The target is the TonB C-terminal domain-containing protein of a Flavobacteriales bacterium.

Target sequence: MDLRKMKYALLLLLASISSFSFAQKKELIQDKEAILARAAEVFDASLRPGSEVYEAVIAENLIGRYVLQVSFRDKGDISSVFVVDATDHDIRSQNRFKDLVHQCRMPFKMPKGRQYRSEHTFDLNSISR

Starting binder: MTKEEKYEAVYEEFKERVKIQVKGLKAETAGFSEEEQAEDLARYYKDAYANYYDMLLEVAQED

Modelled complex:
Amino acid sequence: MDLRKMKYALLLLLASISSFSFAQKKELIQDKEAILARAAEVFDASLRPGSEVYEAVIAENLIGRYVLQVSFRDKGDISSVFVVDATDHDIRSQNRFKDLVHQCRMPFKMPKGRQYRSEHTFDLNSISR
Amino acid sequence: MTKEEKYEAVYEEFKERVKIQVKGLKAETAGFSEEEQAEDLARYYKDAYANYYDMLLEVAQED
């Protein structure tokens, strides 16, 4: 086997991996109002086709209209989810949907040593199925 | 509003929201086994107190 052919094949493989792996850097957002607005956009997008949350809601026939308070850690993961209100739902949907939201991660970072919390309405009964 | 007043407001908000949701949860699970109802209630309280802790941290971290 020709060492030059193997070297070129390895370089092509590394270049492909590098291009594929590039987009892992998270933006830091420092302004509280910008953080909460951006979180709301992420949650709105989570109920559109193609998101993991949306696909789970559809596949599992989850129902309900929920007002959730969601608290964020500095790296964008969620520390707690609190149900403020739940209507037109069942308890299995509520429990499962809370878990789906708790597993969400914000695609941005927040200042260390600060706790941010959003309140967001998720209407599973009005999404396009 | 002082921090002490904010802590009191957070406590009162939490207490009222938990009271309403626990009442609803008990009604919605009335047909469940006692064990299932207790499990759902315990899960709710675990999540509620985790959020209450986060509410207190939010107040403590304000300038």

All structures and effects here are computed rather than measured, with each effect drawn from a comparison of predicted interfaces.

## Mutant 1: L25R

L25R, in the binder's first helix, is predicted to strengthen binding and becomes the running best. Leucine rests against target I91. Arginine keeps that contact and adds hydrogen bonds to target Q94 and N95, which may outweigh losses elsewhere, including a salt bridge between binder R17 and target E119.

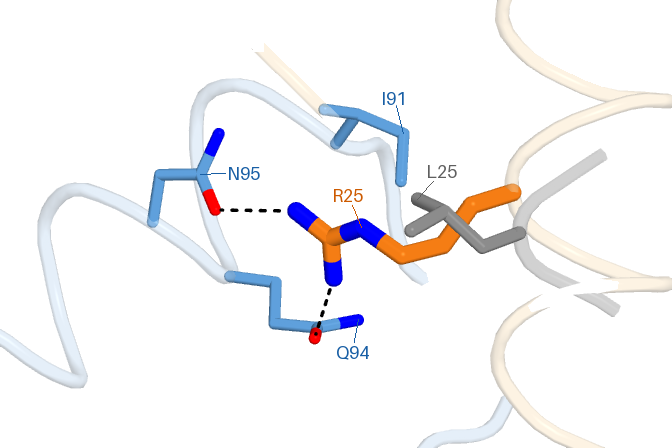
L25R, with the old side chain in gray, the new one in orange and target I91, Q94 and N95 in blue. These views use one predicted model apiece and draw its polar contacts as dashes; some don't hold up in repeat predictions, and the text doesn't count them.

## Mutant 2: N51E

In the second helix, N51E comes out behind in the prediction. Asparagine hydrogen-bonds to target S80 and lies against target F82. The glutamate cannot be placed reliably, so the idea that a negative charge suits this site poorly is tentative.

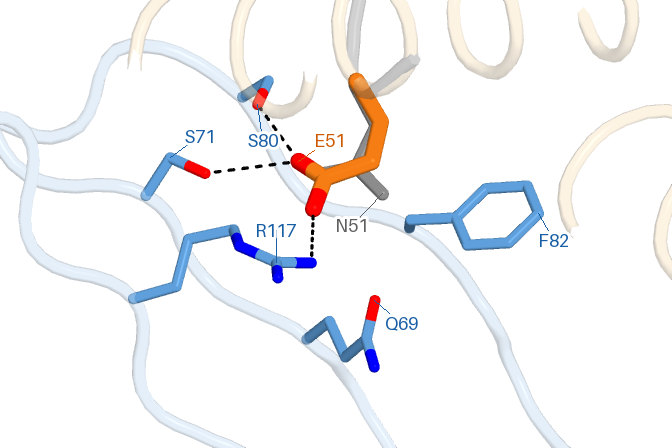
N51E with target Q69, S71, S80, F82 and R117.

## Mutant 3: Y44K

The modelled interface deteriorates with Y44K, also in the second helix. Tyrosine grazes target F82, whereas lysine grazes target I91, and binder R25 and D40 lose their hydrogen bonds to target N95. The added positive charge may disturb these polar contacts.

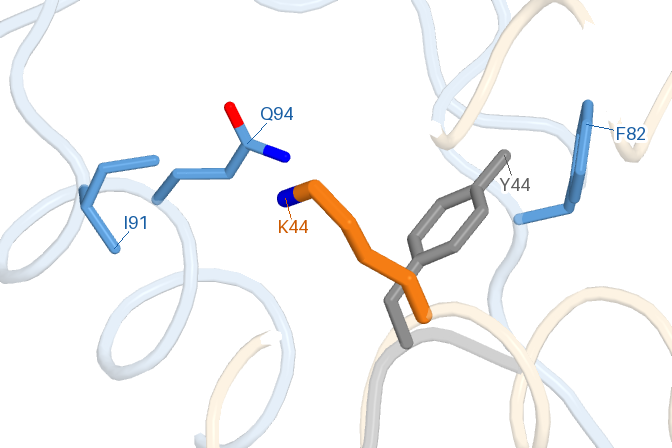
Y44K beside target F82, I91 and Q94.

## Mutant 4: D40Q

D40Q is predicted to stabilize the complex and is carried forward. Glutamine preserves the hydrogen bond from this second-helix position to target N95, and its longer, neutral side chain also reaches target I91. That fit plausibly helps, although binder R25 gives up its bonds to target Q94 and N95.

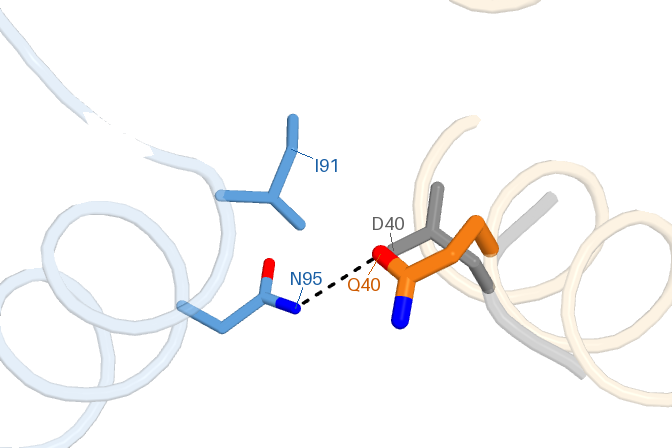
D40Q next to target I91 and N95.

## Mutant 5: D54G

Farther along the second helix, the predicted effect of D54G is negative. Aspartate sits against target S71 and hydrogen-bonds to target S79, S80 and Q115. Glycine retains only a faint contact with Q115, so the missing polar network is the likely cost.

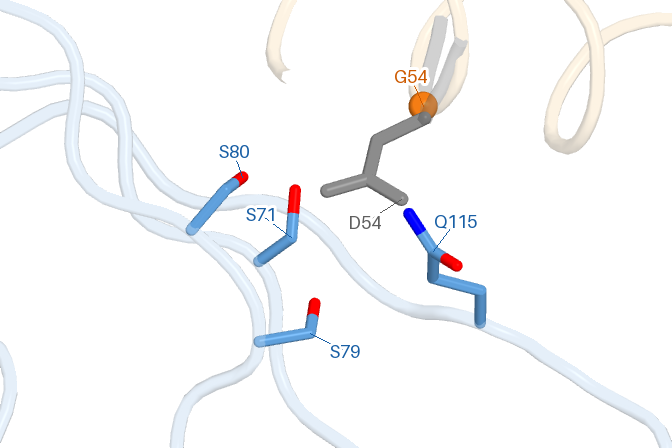
D54G among target S71, S79, S80 and Q115.

## Mutant 6: R25S

R25S is predicted to weaken binding greatly. Arginine leans on target I91, while serine finds no lasting partner, suggesting that this position needs more bulk. Binder Y44 and A48 also come away from target F82, and binder Q21 loses its hydrogen bond to the backbone of target V84.

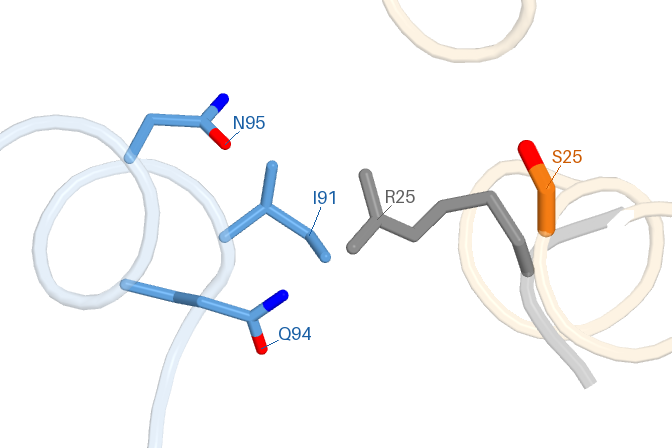
R25S with target I91, Q94 and N95.

## Mutant 7: R43T

R43T, in the second helix, falls behind the running best in the prediction. Arginine lies against target N95, whereas threonine only brushes target K98. The short, branched side chain probably cannot cover the same surface.

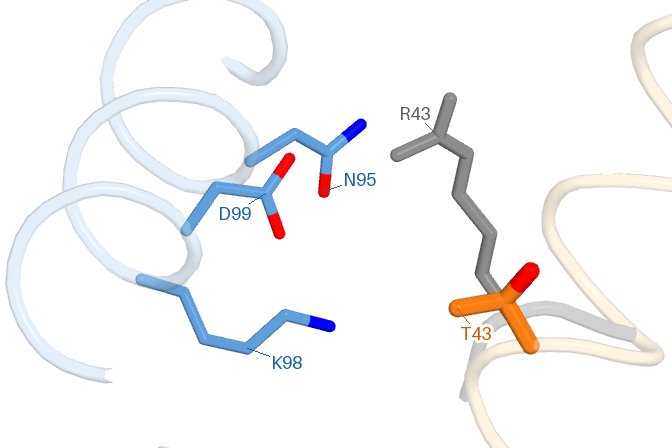
R43T near target N95, K98 and D99.

## Mutant 8: Y44P

Y44P leaves predicted binding essentially unchanged and is not retained. Tyrosine's packing against target F82 disappears, and proline makes no persistent contact. New hydrogen bonds from binder R17 to target Q69 and from binder R25 to target N95 may compensate, though such tolerance is surprising for a residue that usually disrupts helices.

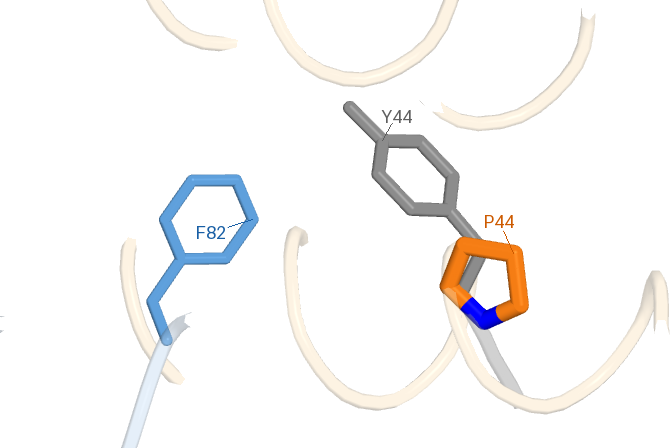
Y44P alongside target F82.

## Mutant 9: V18S

With V18S, in the first helix, the modelled interface improves, and the change joins the running best. Neither valine nor serine touches the target consistently, so the contacts do not explain the gain.

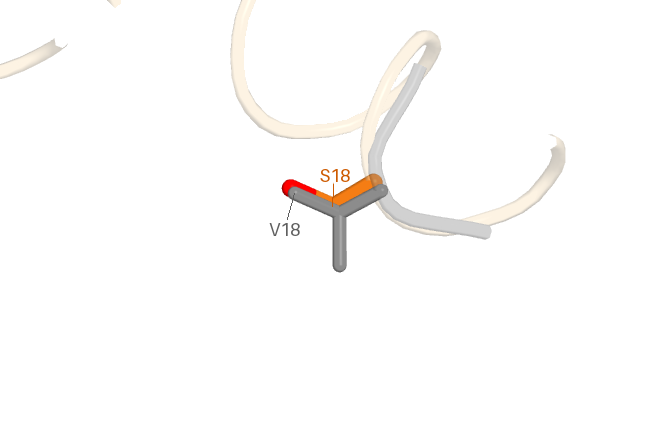
V18S, with no target residue close enough to be drawn.

## Mutant 10: L57Y

L57Y, late in the second helix, is predicted to destabilize the complex. Both side chains rest on target Q115, but binder M55, E58 and Q61 lose their packing against target R117, Q115 and G113, respectively. Binder Q61 settles against target Q115 instead, suggesting that the larger ring displaces its neighbours.

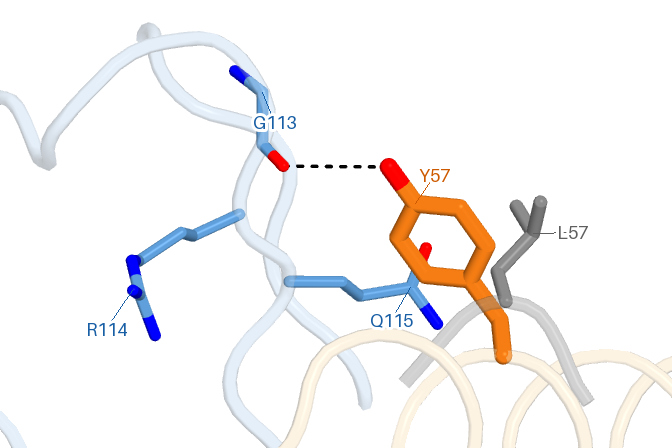
L57Y beside target G113, R114 and Q115.

## Mutant 11: Y44R

The predicted effect of Y44R is strongly negative. Arginine trades packing on target F82 for glancing contacts with target I91 and Q94, and binder A48 also leaves F82. Since proline is tolerated and lysine is not, positive charge seems a likelier cause than loss of the ring alone.

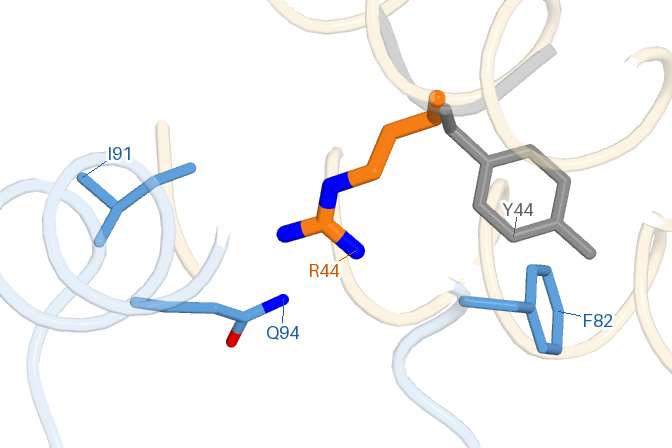
Y44R with target F82, I91 and Q94.

## Mutant 12: Q40K

Q40K comes out far behind in the prediction. Lysine lies against target I91 but lacks glutamine's hydrogen bond to target N95, which may be the main cost. Farther away, binder D54 loses its bond to target S79.

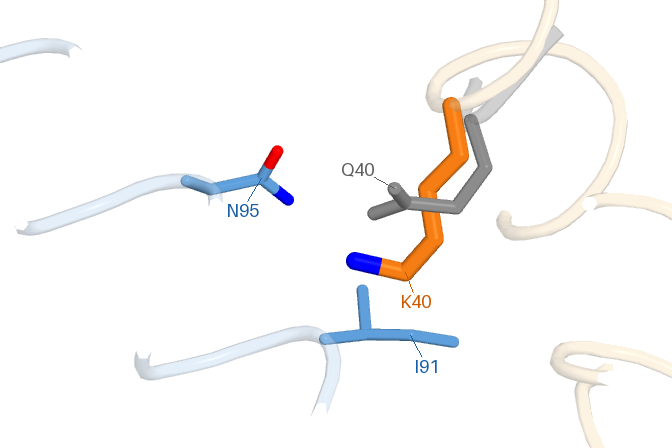
Q40K near target I91 and N95.

## Mutant 13: R25L

The reversion R25L is predicted to strengthen binding and is kept. By now arginine only skims target I91 and Q94, and leucine likewise just touches I91, while binder N51 gains a hydrogen bond to target R117. Arginine's earlier advantage may have depended on the hydrogen bonds it lost with D40Q, a reminder that a residue's value depends on its neighbours.

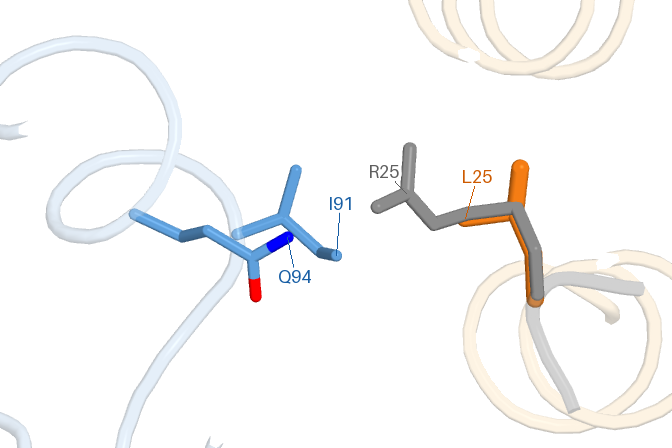
R25L next to target I91 and Q94.

## Mutant 14: Q40W

The modelled interface deteriorates sharply with Q40W. Tryptophan covers target I91 and N95 without hydrogen-bonding to the latter, and binder E28 loses contact with I91. As with lysine, packing appears to be a poor substitute for that bond.

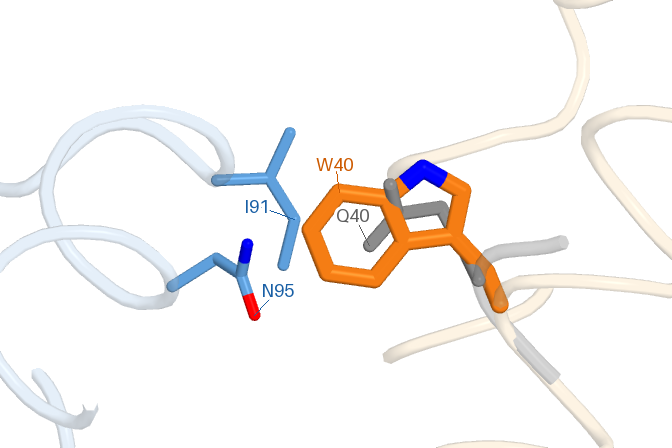
Q40W with target I91 and N95.

## Mutant 15: D54E

Binding is predicted to weaken with D54E. Glutamate keeps the hydrogen bonds to target S71 and S80, but loses those to target S79 and Q115, along with aspartate's packing. Because the charge is unchanged, the site seems to select for side-chain length.

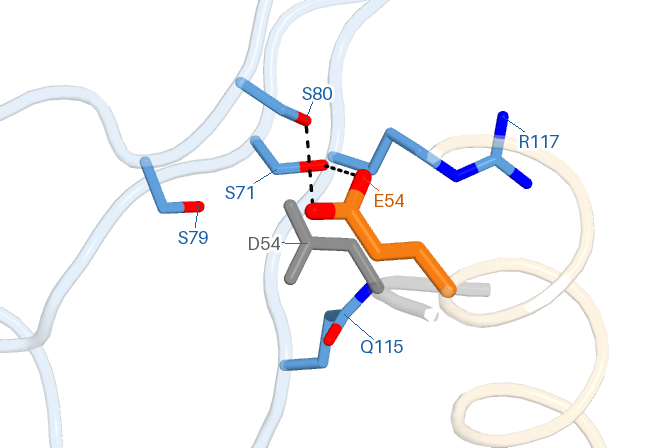
D54E among target S71, S79, S80, Q115 and R117.

## Mutant 16: E28P

E28P, late in the first helix, is predicted to destabilize the complex substantially. Proline still meets target I91 but cannot replace glutamate's hydrogen bond to target H89. Both that loss and strain on the helix could contribute.

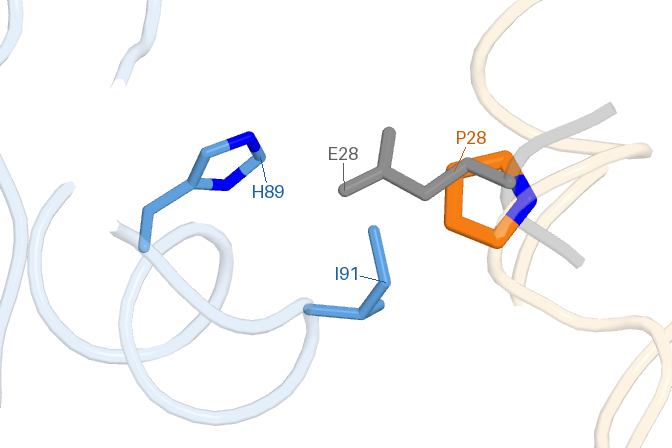
E28P beside target H89 and I91.

## Mutant 17: N51H

N51H comes out ahead in the prediction and is adopted. Like asparagine, histidine hydrogen-bonds to target Q69 and rests on target F82, although the bond to target R117 disappears, as does that between binder D54 and target S71. Its ring may fit F82 better, but the contacts alone do not establish why it gains.

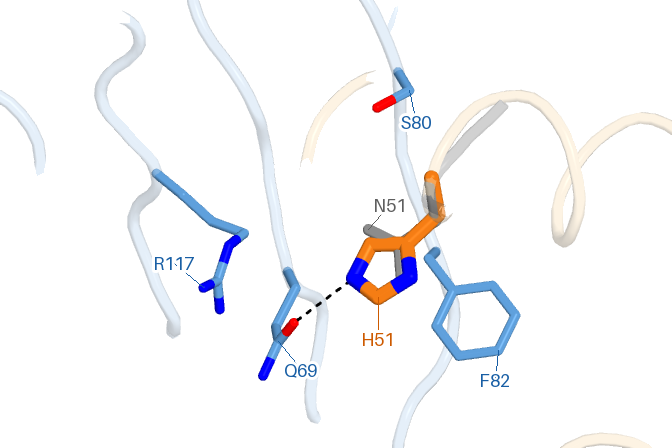
N51H with target Q69, S80, F82 and R117.

## The resulting design and the target's preferences

The best design overall is V18S/D40Q/N51H, which comes out far ahead of the starting binder in the prediction and has a confidently modelled interface.

Final binder: MTKEEKYEAVYEEFKERSKIQVKGLKAETAGFSEEEQAEQLARYYKDAYAHYYDMLLEVAQED

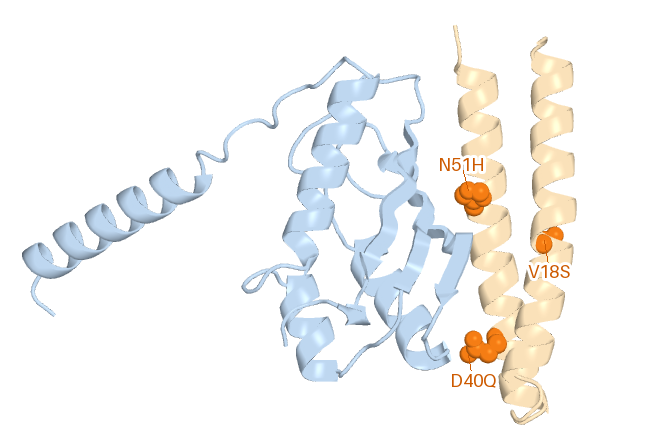
The whole final complex, with the target in pale blue, the binder in pale orange and the side chains that differ from the start as orange spheres.

The predictions favor a binder that surrounds F82 on the target's strands, here using R17, Q21, Y44 and H51, with Q21 also bonding to the strand backbone. At binder position 51 they prefer histidine, which offers both a ring and a hydrogen bond, and at 54 a short aspartate for target S79, S80 and Q115. Beyond this, binder L57 lies on target Q115, while binder E58 and D63 pair with target R117 and R114.

Around the target's helix, they favor a neutral glutamine at binder position 40 to bond with N95, glutamate at 28 to bond with nearby H89, and a long arginine at 43. Binder R43 and D47 form salt bridges with target D99 and K98. In the binder, leucine suits position 25 once Q40 and S18 are present, and the preference for serine at 18 remains unexplained.

The predictions disfavor binders with positive charge at 44, lysine or tryptophan at 40, serine at 25, proline at 28, threonine at 43, glutamate at 51, glycine or glutamate at 54, or tyrosine at 57.